# Substitutions in a minibinder against tRNA (cytidine(34)-2'-O)-methyltransferase

The surface that this binder covered on bacterial tRNA (cytidine(34)-2'-O)-methyltransferase was formed mainly by helices and their adjoining loops. It combined a patch of leucine, alanine and tyrosine side chains with several acidic residues.

Target sequence: MAGTSFLLPPPFHIVLVQPEIPPNTGSIARLCGATDTVLHLVRPLGFSTDDKHLKRAGLDYWKFVDIRYWDSFEEFLAAQDELRLHFFTTKVERTYTEVAYQPGDYLVFGRETKGLPEETISLYRERCATIPMSNPNIRSINLGMAAAVVLYEAIRQRDLG

Starting minibinder, 73 residues: GEADMTPEEQERLRAMLRAMVPQKVELRRAGIRDPAAIMEELRKNRAYLRSQGPGATDEEAERAFRLFEELLQ

Structure prediction before any mutation:
């Protein structure tokens, strides 16, 4: 390589803040493995990550995914560049397709029962987005589906340049 | 070390870190991005930040600052 650096784009990152439901996290882990996406799990988790419990939860592909753990959301946020963070919540009007995703960006999702903390949404409001829902009787989209929808929009933008 | 902390000590640590995050974000929005400069500004606010973990000792506050500094690297 004659003085030219060949750079691969940085991977996208999916961040699950205190995920509660193992099948949701399992499907997202599979998604991350399939797309070379880094998965971040912010404790506490609603399931054990030892090998025996992972197998019983149907997460036997866990070892094939780049998974990173954080002891708390505060420690995760302290470590990150806020310009790389995108937060997904039903509490804003900006849609996920209005976001300009860059390679290396973090796609942050809250827990299934309560979403992201209110103070997070307030602090990072300009970096929040939603997935539109046309039926007002539906309050949220399954976490695994939400992660897939947002990730593939980010991938679409990267691939179109 | 967090394995050796009581639940009360862990909660005070988290509360102090939680208060530092918005100040880091504000500093970066104002163009102060260097970790050492950020830590200098956070430490000027030590009394306030310590108070966010009610009952936190000076040693606990210093632990929170050092952990935050490590995370910024």
């Amino acid at each position: 390589m004659a003085g030219t650096s060949f750079l691969l784009p940085p991977p996208f990152h999916i961040v699950l803040v205190q995920p509660e439901i193992p099948p949701n996290t399992g499907s997202i882990a599979r998604l991350c493995g399939a797309t070379d996406t880094v998965l971040h799990l912010v404790r506490p988790l609603g399931f054990s990550t030892d090998d025996k419990h992972l197998k019983r939860a149907g997460l036997d592909y866990w070892k094939f995914v780049d998974i990173r753990y954080w002891d708390s959301f505060e420690e995760f946020l302290a470590a990150q560049d806020e310009l790389r963070l995108h937060f997904f919540t039903t509490k804003v009007e900006r849609t996920y397709t209005e976001v300009a995703y860059q390679p290396g960006d973090y796609l942050v999702f809250g827990r299934e029962t309560k979403g992201l903390p209110e103070e997070t949404i307030s602090l990072y409001r300009e970096r929040c987005a939603t997935i539109p829902m046309s039926n007002p009787n539906i309050r949220s989209i399954n976490l695994g589906m939400a992660a897939a929808v947002v990730l593939y929009e980010a991938i679409r933008q990267r691939d179109l340049g | 070390g967090e394995a050796d902390m009581t639940p009360e000590e862990q909660e005070r640590l988290r509360a102090m870190l939680r208060a530092m995050v918005p100040q880091k974000v504000e500093l970066r929005r104002a163009g102060i991005r260097d970790p050492a400069a950020i830590m200098e500004e956070l430490r000027k606010n030590r009394a306030y930040l310590r108070s966010q973990g009610p009952g936190a000792t000076d040693e606990e506050a210093e632990r929170a600052f050092r952990l935050f500094e490590e995370l910024l690297q």

All structures and binding effects described here were computed, and none was measured.

In the starting model, the binder's first helix lay across target Glu74, Leu77, Ala78, Glu82, Leu123 and Tyr124, while its third helix met target Glu75, Ala78 and Ala79. Each trial applied substitutions to the best design so far and was compared with it.

## Trial 1: Val21Phe/Leu72Met

Binder Val21, in the first helix, rested on target Leu77 and Ala78, and binder Leu72, in the third, only grazed that alanine. Computed binding went down sharply, and the pair was discarded. No reliable complex was predicted. Phenylalanine may have been too bulky for the valine's space, although its effect was not separated from the methionine's.

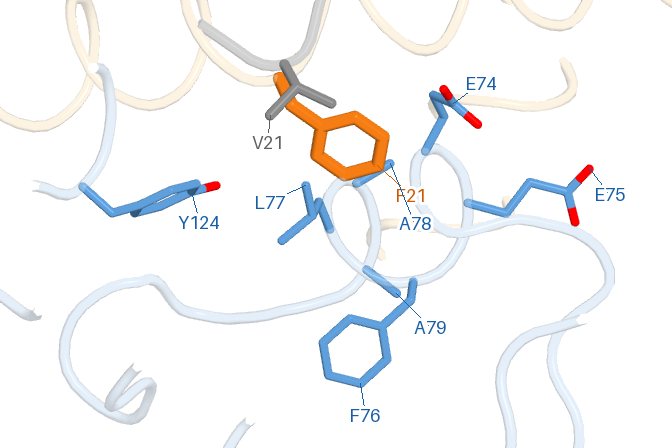
Val21Phe overlaid on the earlier pose, with the old side chain gray, the new one orange and target residues, including Leu77 and Ala78, blue. Only one of the repeated predictions is pictured each time, with dashes for its possible hydrogen bonds; a bond that most other predictions lack is treated as absent in the text.

## Trial 2: Leu13His/Leu67Arg

Leu13, in the binder's first helix, had no lasting contact, while Leu67, in its third, brushed target Glu75. The variant scored above the starting design and became the best design so far.

Arg67 formed a salt bridge with target Glu75, which His13 touched only lightly. Binder Leu17 also settled against that glutamate, and binder Lys24 and Val25 gained contacts with target Glu82, the lysine through a salt bridge. Placing a positive charge beside a carboxylate is the likeliest explanation, but neither substitution was tested alone.

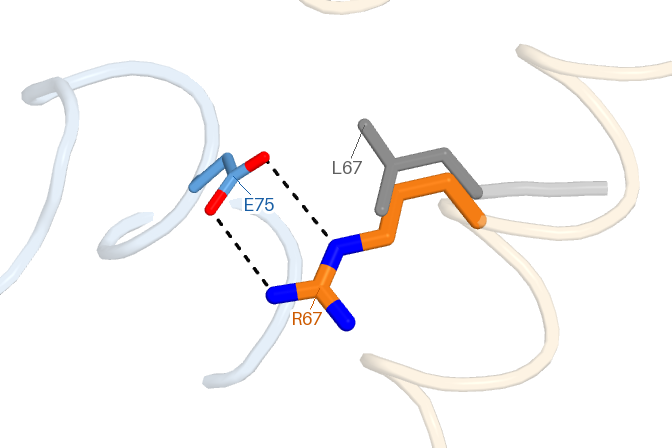
Leu67Arg beside target Glu75.

## Trial 3: Arg18Ala

Binder Arg18, in the first helix, lay against target Glu74 and formed a salt bridge with it. With alanine there, computed binding was essentially unchanged, and arginine was retained. Ala18 still touched the glutamate, but the bridge was gone, as was the one from binder Lys24 to target Glu82. Surface ion pairs often contribute little because water competes for both charges, which may have applied here.

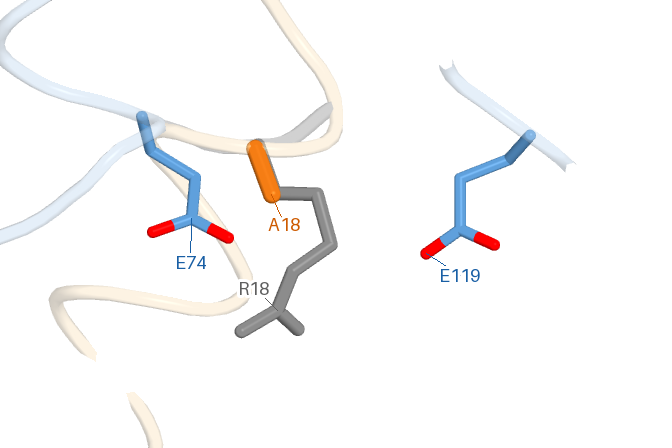
Arg18Ala with target Glu74 and Glu119.

## Trial 4: Lys24Asn/Arg29Gln

In the binder's first helix, Lys24 donated hydrogen bonds to the backbone of target Leu77, Ala78 and Gln80 and paired with target Glu82. Binder Arg29 bonded to the backbone of target Leu123 and paired with target Glu126. The variant scored far below the best design so far and was dropped. It could not be placed on the target with confidence. The shorter, neutral amides probably lacked the necessary reach or charge, though the share of each was unknown.

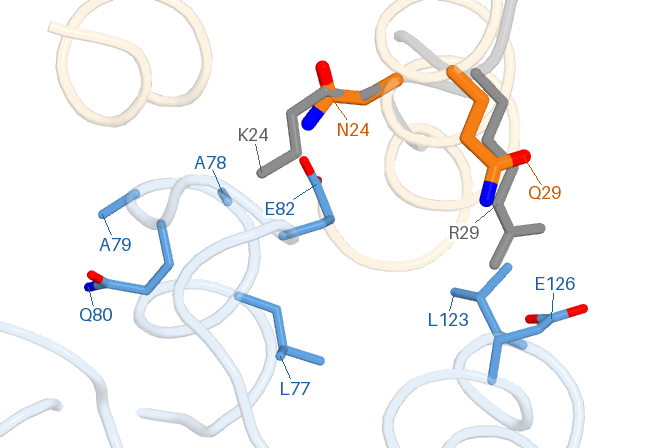
Lys24Asn/Arg29Gln overlaid on the earlier pose, with target Leu77, Gln80, Glu82, Leu123 and Glu126.

## Trial 5: Arg18Val/Val21Ala

Two binder side chains were shortened: Arg18, the partner of target Glu74, and Val21, which sat on target Leu77 and Ala78. The result was expected to be a much weaker binder and was not kept.

The binder shifted, bringing Val18 against target Glu74, Leu77 and Leu123, while Ala21 touched only target Leu77. Because position 18 had tolerated alanine, lost packing at position 21 is a plausible cause, but the branched valine at 18 could also have driven the shift.

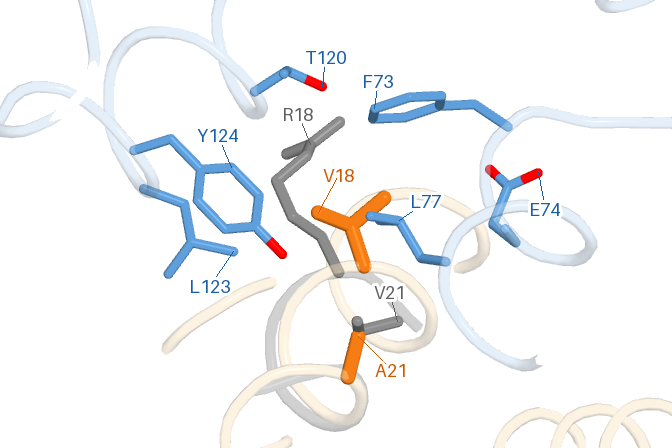
Arg18Val/Val21Ala with the earlier binder overlaid on the variant's pose, near target Glu74, Leu77, Leu123 and Tyr124.

## Trial 6: Val25Arg

Val25, in the binder's first helix, nestled against target Glu82, Leu123 and Tyr124. Arginine sent computed binding far down, so valine stayed. Arg25 made salt bridges with target Glu82 and Glu126 but left the leucine and tyrosine. Binder Arg28 lost its own bridge to target Glu82, and binder Arg29 its backbone hydrogen bond. The new ion pairs apparently could not repay the loss of nonpolar packing and the disturbance to their neighbors.

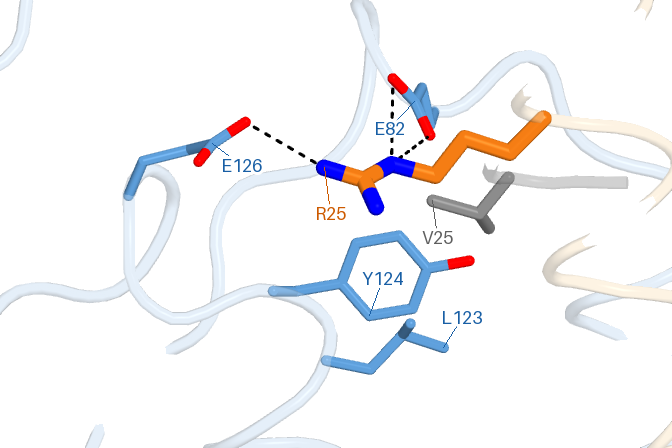
Val25Arg among target Glu82, Leu123, Tyr124 and Glu126.

## Trial 7: Lys24Met

Methionine preserved much of the length of binder Lys24 but removed the ammonium group that bonded to the target's backbone and Glu82. This variant scored far below the best design so far and was set aside, with no dependable binding mode. Carbonyls at the end of a helix lack their usual hydrogen-bond partners, and the lysine probably capped those of the target in a way that methionine could not.

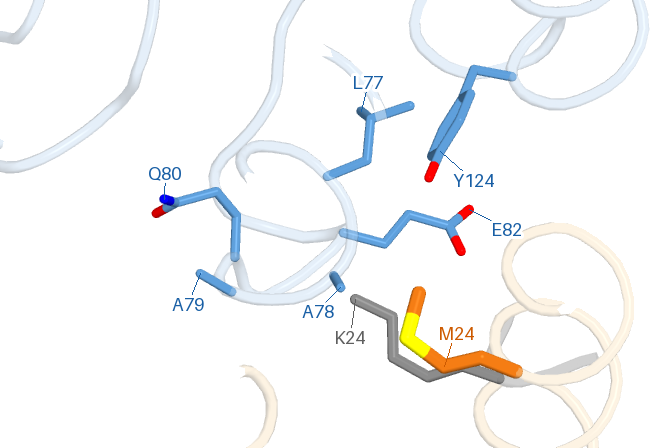
Lys24Met with target Leu77, Ala78, Gln80 and Glu82.

## Trial 8: Glu2Tyr/Lys24Met

The same replacement of binder Lys24 was combined with tyrosine at Glu2, a binder loop residue near the like charge of target Glu75. Computed binding again fell steeply, and neither change was kept. The complex remained uncertain, suggesting that relief of charge repulsion could not compensate for the missing lysine.

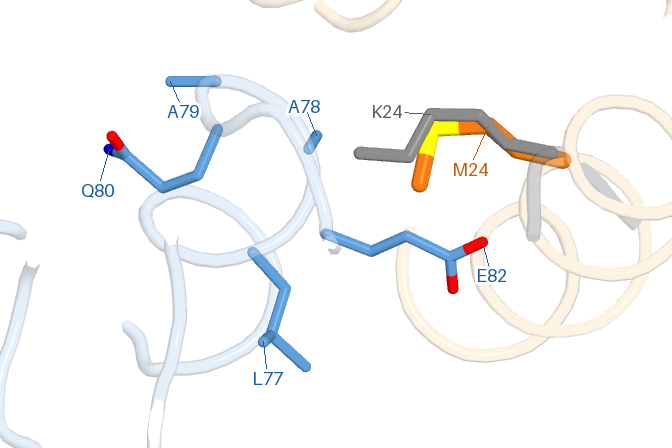
Lys24Met, from this pair, with target Leu77, Ala78, Gln80 and Glu82.

## Trial 9: Arg18Asn/Val25Trp/Leu71Met

Binder Arg18 paired with target Glu74, and binder Val25 touched target Glu82, Leu123 and Tyr124. Leu71, in the binder's third helix, covered target Glu75, Ala78 and Ala79. The triple variant was predicted to bind much more weakly and was discarded. No convincing arrangement of the two proteins emerged. Crowding by tryptophan is a reasonable suspicion, but the three effects could not be separated.

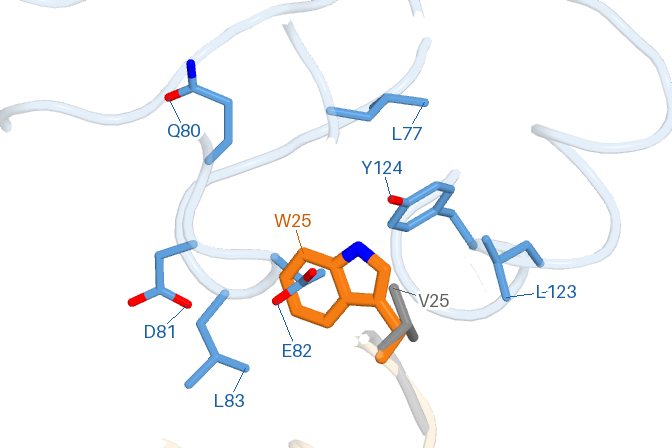
Val25Trp overlaid on the earlier pose, with target Leu77, Glu82, Leu123 and Tyr124.

## Trial 10: Glu2Asn/Leu17Lys

Both binder residues lay near target Glu75: Glu2 as a like charge, and Leu17 as a packing partner from the first helix. The pair scored far below the best design so far and was not adopted.

Asn2 made no persistent contact. Lys17 formed a salt bridge with target Glu75, but binder Arg18 lost target Glu74 and binder Val21 lost target Ala78. The leucine may have helped to seat the helix, although a contribution from Asn2 was not excluded.

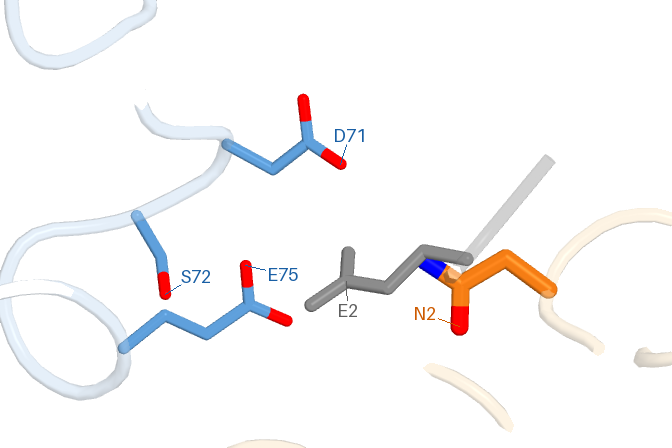
Glu2Asn with target Asp71, Ser72 and Glu75.

## Trial 11: Glu2Arg/Arg28His/Leu49Ile

Binder Glu2 still lay near target Glu75. Arg28, in the binder's first helix, bonded to the backbone of target Gln80 and paired with target Glu82, while Leu49, in its second helix, had no regular contact. Computed binding went up, and all three substitutions were carried forward.

His28 lay against target Glu82 and hydrogen-bonded to it, while binder Lys24 gave up its bridge to that residue. Neither Arg2 nor Ile49 engaged the target steadily. Removing the repulsion at position 2 or adding the histidine contact may have helped, but neither was isolated.

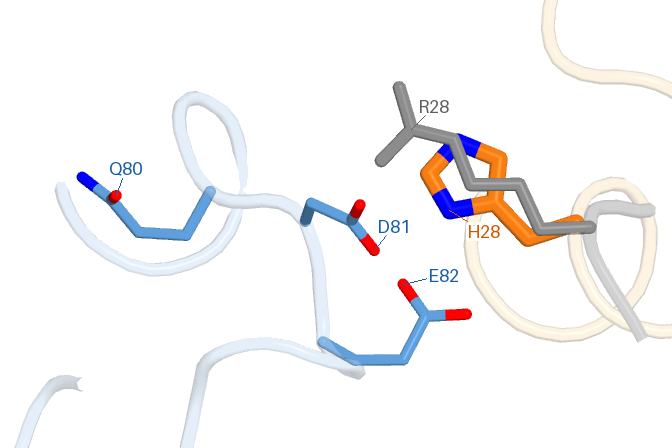
Arg28His beside target Gln80, Asp81 and Glu82.

## Trial 12: Arg33Leu/Leu71Tyr

Arg33, in a binder loop, formed a salt bridge with target Asp81, and binder Leu71 rested on target Glu75, Ala78 and Ala79. The variant was expected to be a far weaker binder and was dropped. Its position on the target was unresolved. The lost ion pair, a poor fit of tyrosine against the target helix, or both could have been responsible.

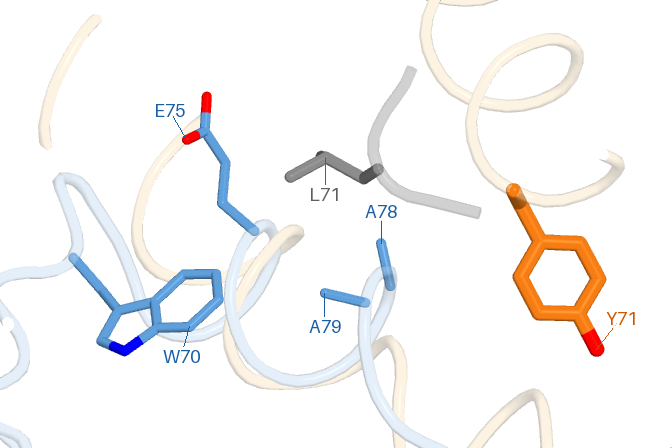
Leu71Tyr overlaid on the earlier pose, with target Trp70, Glu75, Ala78 and Ala79.

## Trial 13: Arg14Asp/Val21Ile/Lys24Ile

Along the binder's first helix, Arg14 touched target Ser72, Val21 met target Leu77 and Ala78, and Lys24 held the target backbone. This combination scored below the best design so far and was not retained.

The binder was modelled at a different site, with Asp14 paired to target Arg30, Ile21 on target Ala148, Val149 and Tyr152, and Ile24 on target Val149. Losing the lysine may have released the original pose, so the result said little about how isoleucine would fit there.

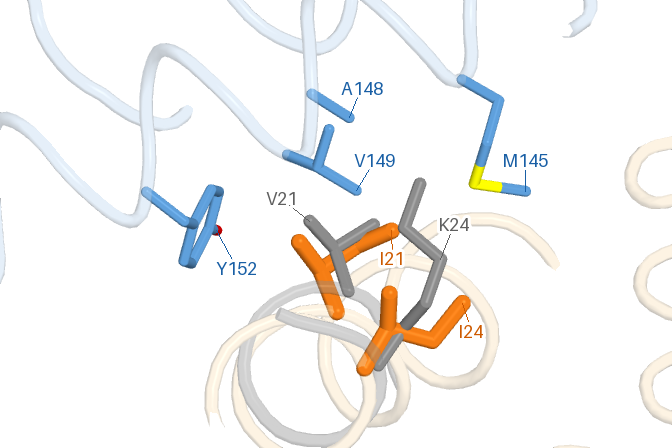
Val21Ile/Lys24Ile with the earlier binder overlaid on the variant's pose, near target Met145, Ala148, Val149 and Tyr152.

## Trial 14: Glu26Ile/Arg67Glu

Glu26, in the binder's first helix, had no stable target contact, whereas binder Arg67 paired with target Glu75. Computed binding dropped greatly, and both changes were rejected. No trustworthy pose was found. Glu67 would be expected to repel the arginine's former partner, but the change at position 26 could also have mattered.

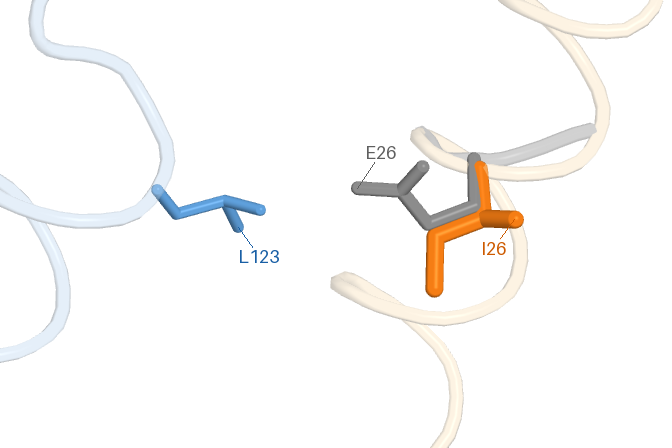
Glu26Ile overlaid on the earlier pose, with target Leu123.

## Trial 15: Glu26Tyr

Binder Glu26, which lacked a steady partner on the target, was next changed alone. The variant scored far below the best design so far, and glutamate stayed. Tyr26 found no partner either, yet binder Val21 lost target Ala78 and binder Pro22 lost target Leu123. The effect seemed indirect, and the contacts at position 26 did not explain it.

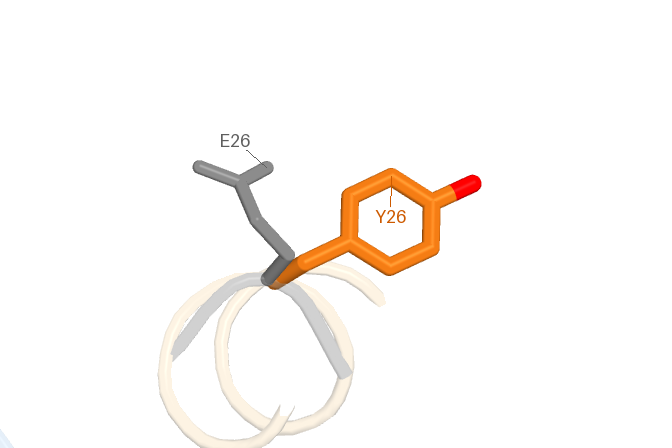
Glu26Tyr with the earlier binder overlaid on the variant's pose and no target residue near enough to draw.

## Trial 16: Lys24Leu

Leucine replaced binder Lys24, the hydrogen-bond donor to target Leu77, Ala78 and Gln80. The variant was predicted to be a much weaker binder and was discarded. Like the methionine variant, it could not be positioned reliably. Since the lysine's salt bridge was already absent, the loss pointed to its backbone hydrogen bonds.

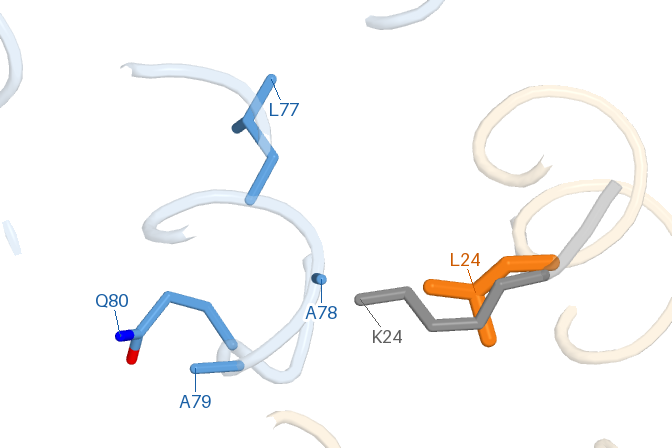
Lys24Leu overlaid on the earlier pose, with target Leu77, Ala78, Ala79 and Gln80.

## Trial 17: Val25Lys

Lysine took the place of binder Val25, which contacted target Glu82, Leu123 and Tyr124. Computed binding went down by a wide margin, and valine was kept. No well-defined complex resulted. As with arginine, a long charged side chain probably suited the leucine and tyrosine poorly, despite the acids nearby.

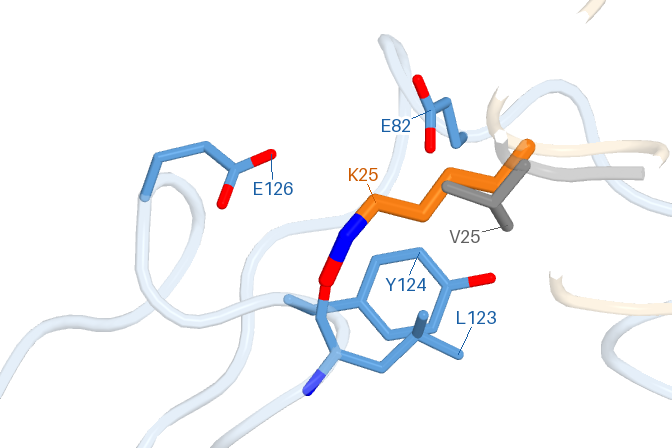
Val25Lys with target Glu82, Leu123, Tyr124 and Glu126.

## Trial 18: Arg2Tyr

Arg2, in the binder's N-terminal loop, made no consistent contact. The tyrosine variant scored above the best design so far and replaced it.

Tyr2 lay against target Asp71. Binder Arg14 and Leu17 gained contact with target Glu74, and binder Arg29 met target Glu82 as binder His28 left it. The ring probably extended the packed edge of the interface. Any such benefit in trial 8 had presumably been masked by Lys24Met.

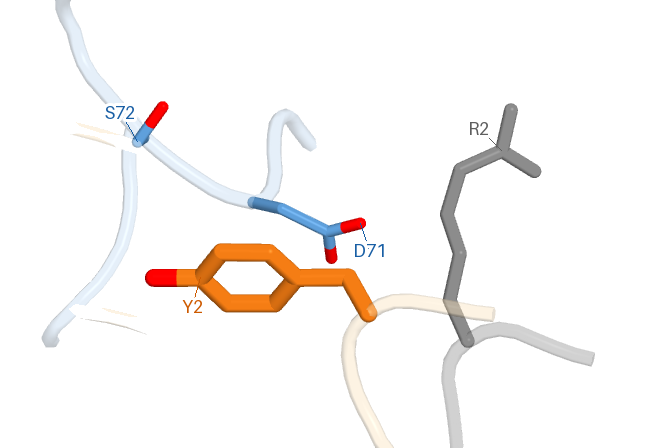
Arg2Tyr beside target Asp71 and Ser72.

## The final design: Glu2Tyr/Leu13His/Arg28His/Leu49Ile/Leu67Arg

The best design overall came from trial 18 and scored far above the start, with a confidently predicted interface.

Final sequence: GYADMTPEEQERHRAMLRAMVPQKVELHRAGIRDPAAIMEELRKNRAYIRSQGPGATDEEAERAFRRFEELLQ

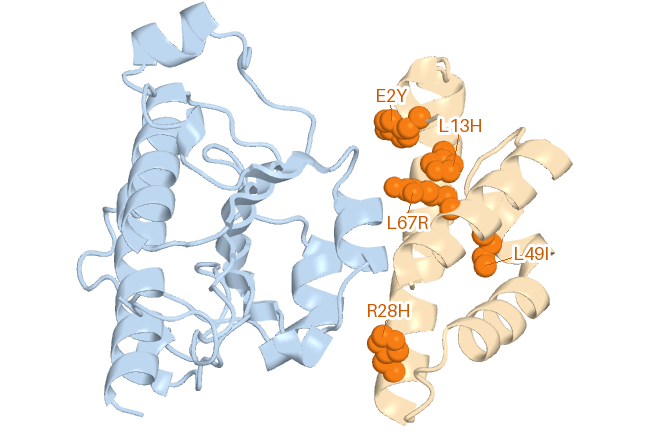
The whole final complex, with the target pale blue, the binder pale orange and side chains that differ from the start as orange spheres.

## What this target wants from a binder

The predictions favored an interface centered on the binder's first helix. Lysine at position 24 donated hydrogen bonds to the backbone of target Leu77, Ala78 and Gln80, and every variant without it scored lower. Beside it, compact nonpolar side chains were preferred: Val25 on target Leu123 and Tyr124 and, judging only from combined substitutions, Val21 on target Leu77 and Ala78.

Around this center, the best models placed binder Tyr2 on target Asp71. With less direct support, they also favored binder Leu17 and Leu71 against the target helix and a positive residue at binder position 67 facing target Glu75. Binder position 18 tolerated alanine.

The predictions argued against nonpolar residues at binder position 24, long charged ones at 25 and tyrosine in place of Glu26. More tentatively, they disfavored aromatic rings at binder positions 21, 25 and 71 and an acid at 67. Although the surface was acidic, added salt bridges were not favored when they came at the cost of nonpolar packing.